The target is a sulfurtransferase from Asterozoa: MSAESSQPPLEDEDHVYYDGLVRRIKSGNLQLIEVRNAPELEATGTIIENICHVPVPELADALHLPDEEFEARYGHRKPQKTDDNVVFTCRIGNRSLKALNIARELGYTKARHYPGGWTEWVKKNKLALPTK

The starting antibody Fv, numbered sequentially along each chain: VH: DVQLQESGPSLVKPSQTLSLTCSVTGDSVSSGLWSWIRKFPGNRLEYMGYVSSSGSTSYNPSLKSRISITRDTSKNQYYLDLNSVTTEDTATYYCANFFLSYWGQGTLVTVSA VL: DIVLTQSPATLSVTPGNSVSLSCRASQSVKKLLHWYQQKSHESPRLLIKYTSERDSGIPSRFRGRGRGTRFRLSINSVETEDFGMYFCQQRYDGHPTFGGGTKLEIK

All structures and binding effects described here are computed predictions, not measurements.

## Trial 1: light R91E and Y92K

With light R91E and Y92K in place, the binder is predicted to fall far below the parent sequence, here the starting design. Light Arg91 originally rests against target Glu105, and light Tyr92 against target Thr109. The variant cannot be placed reliably. Repulsion between the new glutamate and target Glu105 is plausible, but either mutation could be responsible.

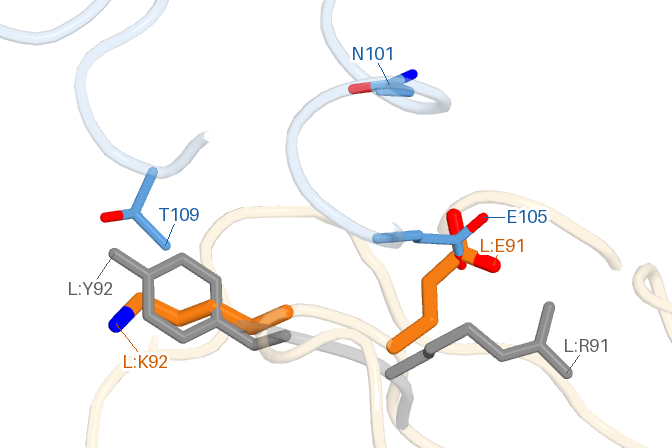
Light R91E and Y92K overlaid on the parent pose, with old side chains gray, new ones orange, and target Asn101, Glu105 and Thr109 blue. In every panel, a dashed line is a polar contact in that particular model; the discussion ignores those that don't recur across predictions.

## Trial 2: light L32Y

Consider light L32Y, which is predicted to worsen binding greatly. Light Leu32, in CDR-L1, fits against target Asn101, Arg104 and Glu105. Tyrosine yields no dependable binding geometry, perhaps because its ring is too large to lie so close to the helix.

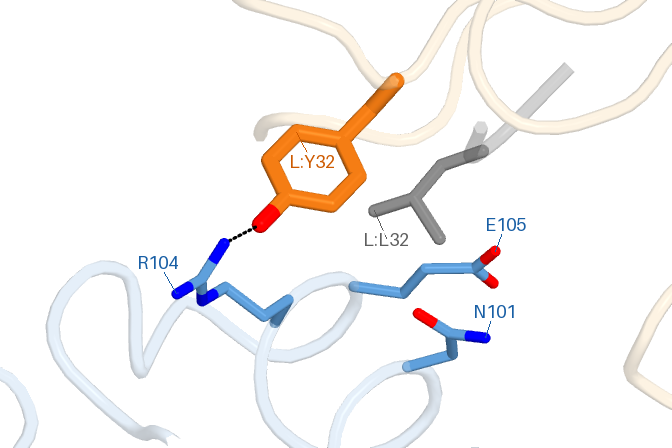
Light L32Y beside target Asn101, Arg104 and Glu105.

## Trial 3: heavy S52N and light G94R

Computed against the parent sequence, heavy S52N with light G94R is strongly negative for binding. Heavy Ser52 touches target His64, while light Gly94 hydrogen-bonds to target Glu105, backbone to backbone. The variant's placement is uncertain. Arginine may obstruct that close backbone approach, although its effect is not isolated.

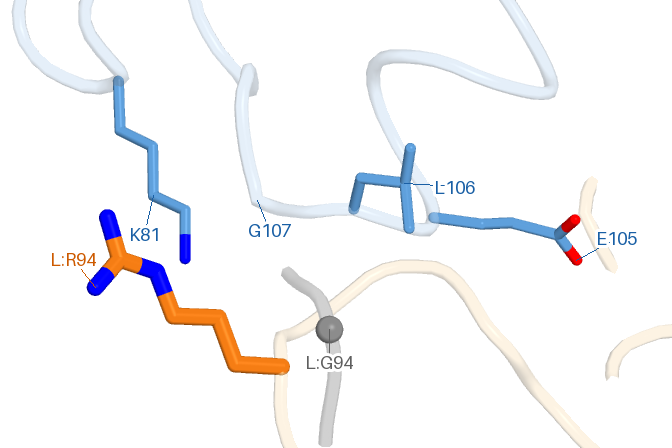
Light G94R overlaid on the parent pose near target Lys81, Glu105, Leu106 and Gly107.

## Trial 4: heavy Y50H

Consider heavy Y50H. Relative to the parent sequence, predicted affinity is sharply lowered. Heavy Tyr50, in CDR-H2, both packs against target His64 and hydrogen-bonds to it. Histidine gives no trustworthy complex, suggesting that its shorter side chain cannot fill both roles.

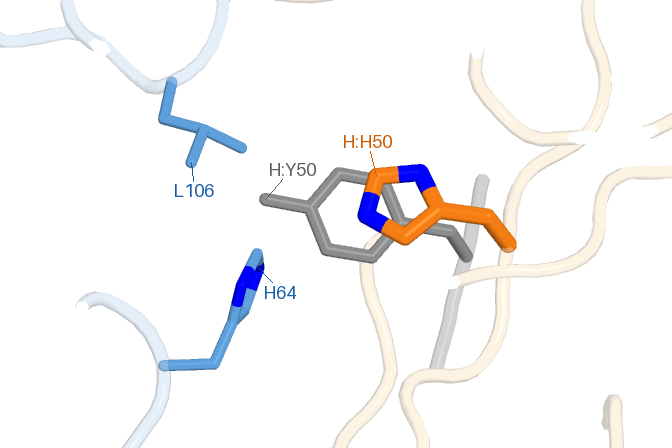
Heavy Y50H beside target His64 and Leu106.

## Trial 5: heavy G32R and light R91M

With heavy G32R and light R91M in place, the binder is expected to underperform the parent sequence by far. The heavy Gly32 backbone hydrogen-bonds to target Asp61, and light Arg91 lies against target Glu105. The variant has no well-defined placement. Added bulk at the first site or lost charge at the second could account for this.

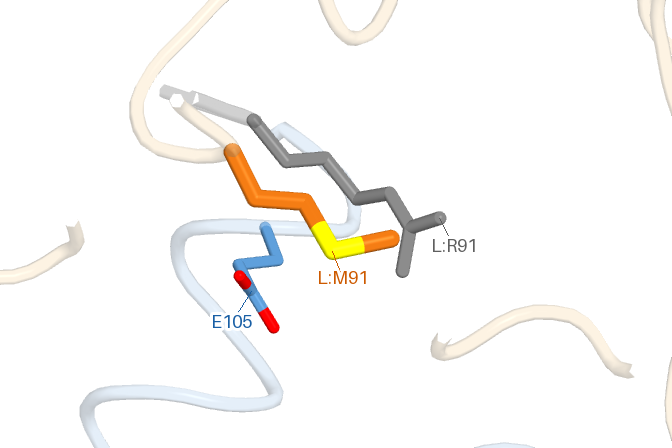
Light R91M overlaid on the parent pose near target Glu105.

## Trial 6: light Y92L

Consider light Y92L, which is predicted to improve binding. The tyrosine leans on target Thr109, whereas leucine only grazes target Arg104 and Glu105. The gains lie next door: light Arg91 forms a salt bridge with target Glu105, and light Asp93 gains a backbone hydrogen bond to that glutamate while leaving target Thr109. The smaller side chain may let CDR-L3 settle more favorably. This variant becomes the parent sequence.

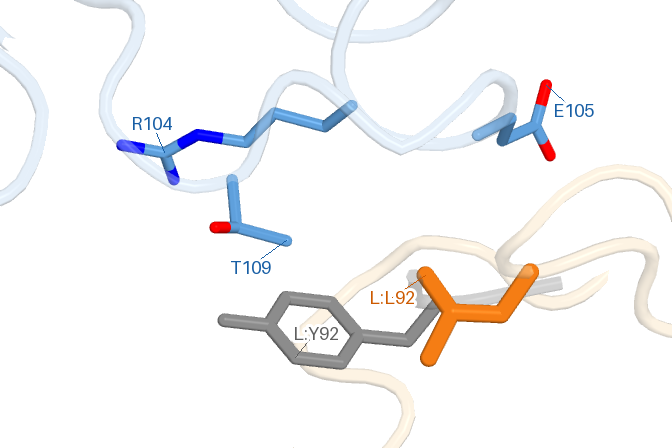
Light Y92L beside target Arg104, Glu105 and Thr109.

## Trial 7: heavy F99L and light D93G

Computed against the parent sequence, heavy F99L with light D93G is about flat for binding. Heavy Phe99 contacts target Ile102, while its replacement merely brushes target Glu105. At light position 93, the backbone hydrogen bond moves from target Glu105 to Arg104. Neither mutation is kept.

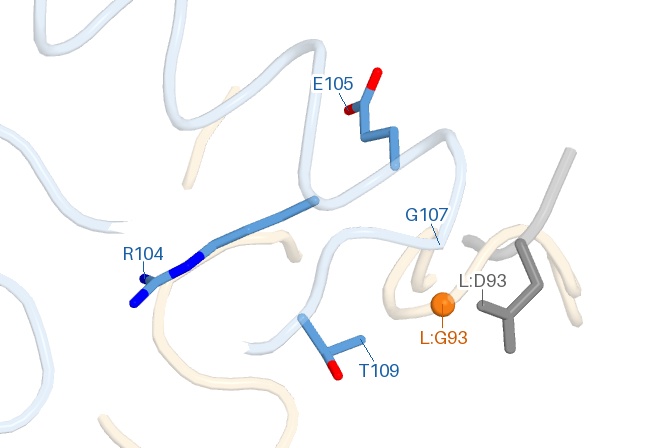
Light D93G beside target Arg104, Glu105, Gly107 and Thr109.

## Trial 8: light D93G

Consider light D93G alone. Relative to the parent sequence, predicted affinity is essentially unchanged. The backbone hydrogen bond again switches from target Glu105 to Arg104, apparently an even exchange. Comparison with trial 7 suggests that heavy F99L also matters little. The parent sequence stands.

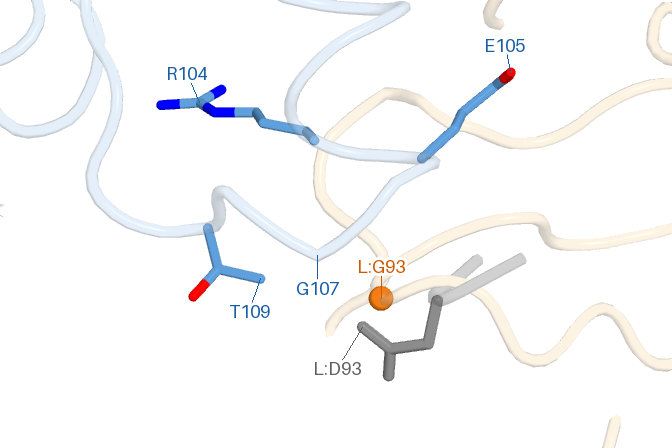
Light D93G near target Arg104, Glu105, Gly107 and Thr109.

## Trial 9: light T51A and R54L

With light T51A and R54L in place, the binder is predicted to underperform the parent sequence. Neither CDR-L2 position has a lasting target contact, before or after. Yet light Leu32 loses target Asn101, and light Arg91 and Asp93 lose their salt bridge and backbone bond to target Glu105. Light Lys30 gains a hydrogen bond to the target Thr109 backbone. The effect seems indirect, possibly through a shift in neighboring loops.

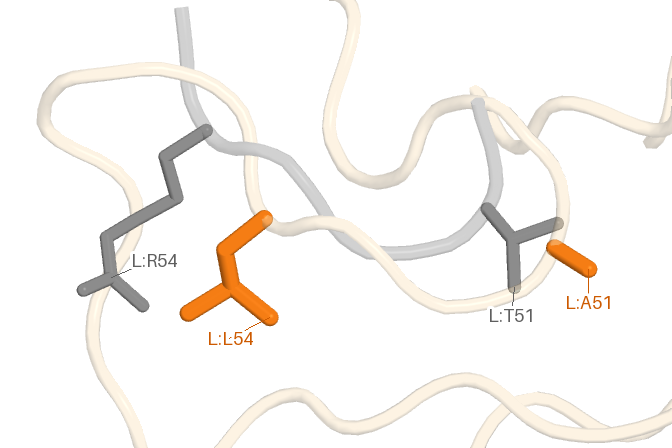
Light T51A and R54L, with no target residue near enough to draw.

## Trial 10: heavy L33F and light K30N

Consider heavy L33F with light K30N, a pair that greatly worsens modelled binding. Heavy Leu33 nestles against target Ala60, Asp61 and His64. Light Lys30 forms a salt bridge with target Glu13, though it also lies near the like-charged target Arg104. No reliable complex emerges, leaving crowding and the loss of the ion pair as possible causes.

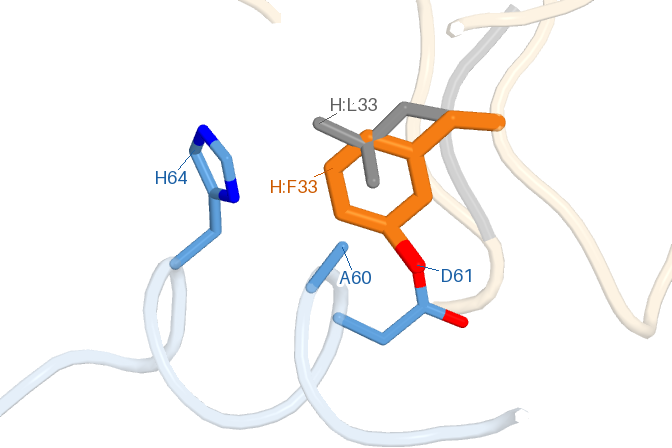
Heavy L33F beside target Ala60, Asp61 and His64.

## Trial 11: heavy S56D and light Y50M

Computed against the parent sequence, heavy S56D with light Y50M is strongly unfavorable. Heavy Ser56 only skims target His64, whereas light Tyr50 covers target Asn101 and Glu105 and hydrogen-bonds to the latter. The variant's contacts are unresolved. Losing the tyrosine seems the likelier cause, but the added charge may contribute.

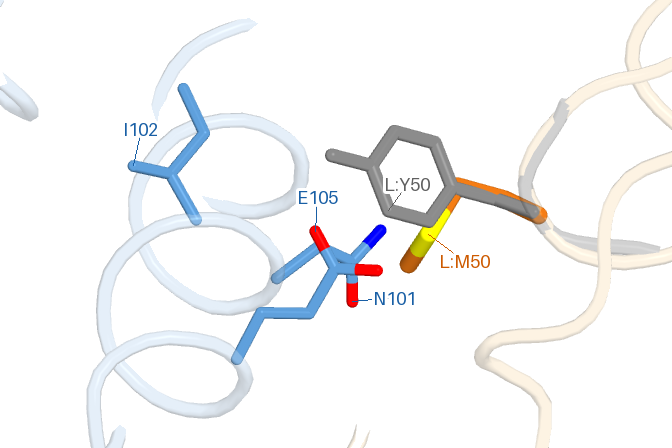
Light Y50M overlaid on the parent pose near target Asn101, Ile102 and Glu105.

## Trial 12: heavy Y50F and light Y50E

Consider heavy Y50F with light Y50E. Relative to the parent sequence, predicted affinity is greatly lowered. Heavy Phe50 still meets target His64 but cannot hydrogen-bond to it. Light Glu50 packs against and hydrogen-bonds to target Asn101, and both it and light Glu53 form salt bridges with target Lys98. However, target Glu105 loses its tyrosine partner, and the light Asp93 backbone bond moves to target Arg104. The new ion pairs apparently cannot make up for the tyrosines.

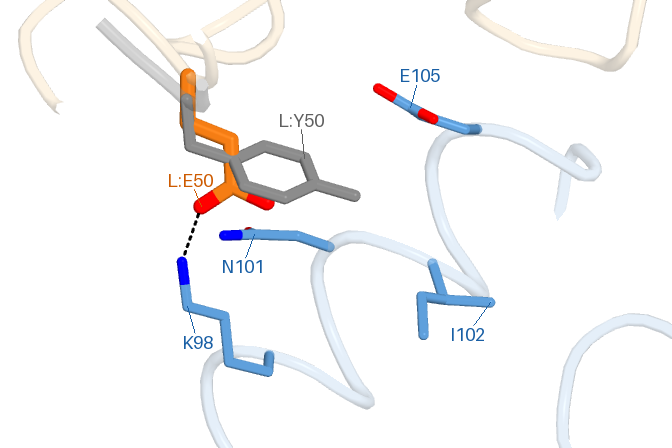
Light Y50E beside target Lys98, Asn101, Ile102 and Glu105.

## Trial 13: light L32T

With light L32T in place, the binder is expected to fall below the parent sequence. Threonine keeps leucine's contact with target Glu105 but not with Asn101. The light Arg91 salt bridge and light Asp93 backbone bond disappear, although light Lys30 and Leu92 gain contacts with target Thr109. Together with trial 2, this suggests that the site needs leucine's size and shape.

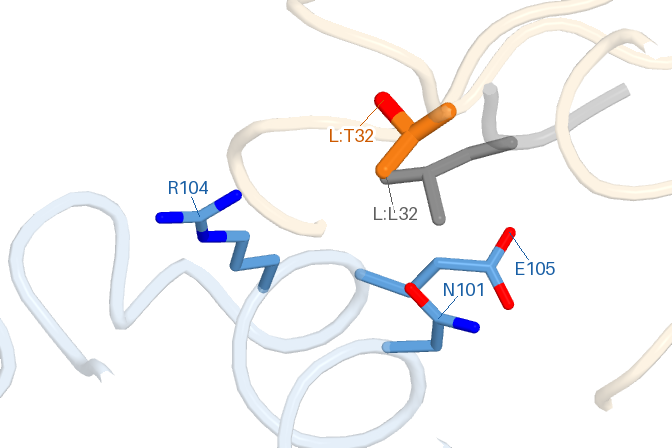
Light L32T beside target Asn101, Arg104 and Glu105.

## Trial 14: light K31N and D93G

Consider light K31N with D93G, a pair that is predicted to improve binding. Light Lys31 has no persistent target contact, but asparagine hydrogen-bonds to target Asn101. Light Gly93 again redirects the backbone bond from target Glu105 to Arg104. Because D93G alone is neutral, the gain probably comes from the short amide finding a polar partner, at least with the glycine present. Both mutations enter the parent sequence.

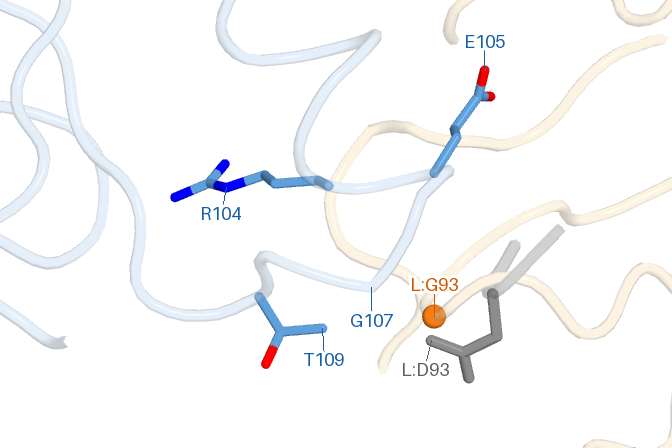
Light D93G with target Arg104, Glu105, Gly107 and Thr109.

## Trial 15: heavy S31G and S52F

Computed against the parent sequence, heavy S31G with S52F is strongly negative for binding. Heavy position 31 hardly reaches target Asp61 in either form. Heavy Phe52 extends the serine's packing on target His64 to Asp61, but heavy Ser53 and Ser54 lose their hydrogen bonds to target Asp61 and the His64 backbone. The ring may push CDR-H2 away from these partners, though it is not tested alone.

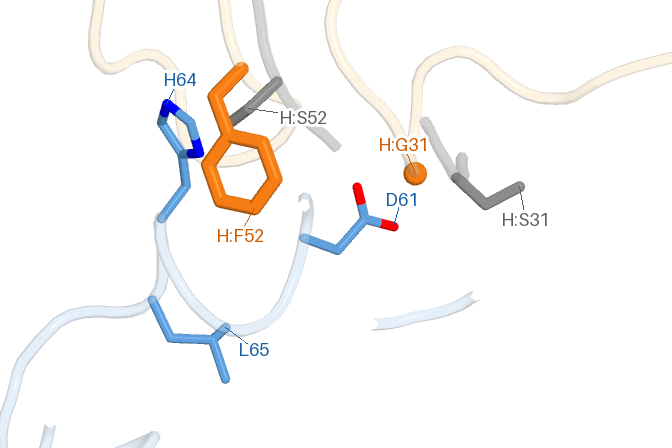
Heavy S52F and S31G beside target Asp61, His64 and Leu65.

## Trial 16: light G93T

Consider light G93T. Relative to the parent sequence, modelled affinity is sharply lowered. Threonine gives up glycine's backbone bond to target Arg104 and finds no stable replacement. Also lost are the light Arg91 salt bridge, light Leu32 packing on target Asn101, and the heavy Ser54 bond to target His64. Since aspartate and glycine both fit here, threonine's β-branching may distort the loop.

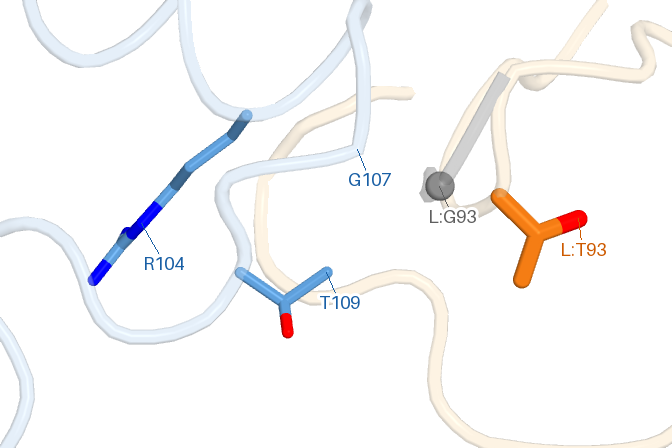
Light G93T beside target Arg104, Gly107 and Thr109.

## Trial 17: light Y50L and R91K

With light Y50L and R91K in place, the binder is predicted to trail the parent sequence by far. Light Lys91 preserves arginine's packing and salt bridge with target Glu105. Light Leu50 still touches target Asn101 but loses both packing and hydrogen bonding to Glu105, and light Asn31 loses its bond to target Asn101. These changes point to the missing tyrosine, without isolating it.

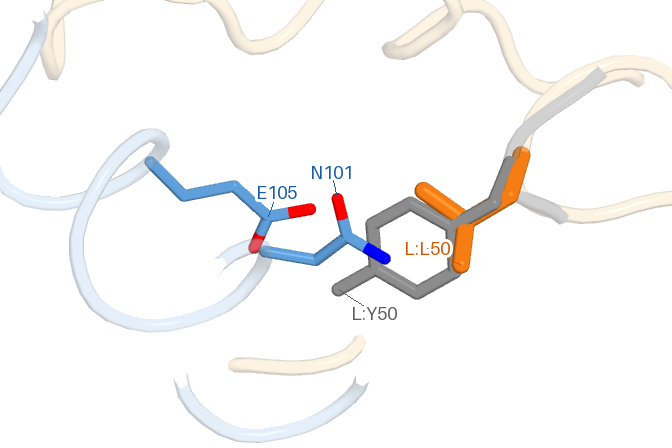
Light Y50L beside target Asn101 and Glu105.

## The resulting design

The best design carries light K31N, Y92L and D93G, and is predicted to bind far better than the start, with a confidently modelled interface: VH: DVQLQESGPSLVKPSQTLSLTCSVTGDSVSSGLWSWIRKFPGNRLEYMGYVSSSGSTSYNPSLKSRISITRDTSKNQYYLDLNSVTTEDTATYYCANFFLSYWGQGTLVTVSA VL: DIVLTQSPATLSVTPGNSVSLSCRASQSVKNLLHWYQQKSHESPRLLIKYTSERDSGIPSRFRGRGRGTRFRLSINSVETEDFGMYFCQQRLGGHPTFGGGTKLEIK

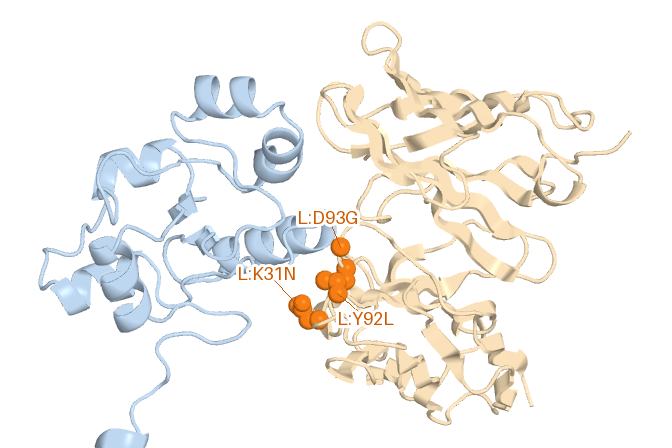
The final complex, with the target pale blue, the binder pale orange, and side chains that differ from the start as orange spheres.

The predictions favor a binder that surrounds target Glu105 with a positive charge at light 91, hydrogen-bonding side chains at light His34 and Tyr50, and the backbone of light Gly94. Along the same helix, they favor a small amide at light 31 facing target Asn101, leucine at light 32 and 92, and glycine or aspartate at light 93. Heavy Phe98 and Phe99 supply nonpolar contact with target Leu106 and Ile102, although leucine seems tolerated at heavy 99, and light Lys30 pairs with target Glu13.

Around target Asp61 and His64, the favored arrangement is tyrosine at heavy 50, leucine at heavy 33, and small residues at heavy 32 and 52 to 54 that allow close hydrogen bonding.

The predictions argue against tyrosine or threonine at light 32, threonine at light 93 and histidine at heavy 50. Paired mutations also suggest avoiding replacement of light Tyr50, loss of the light 91 charge, added bulk at closely fitted positions, and changes at light 51 and 54, even though these two make no steady contact with the target.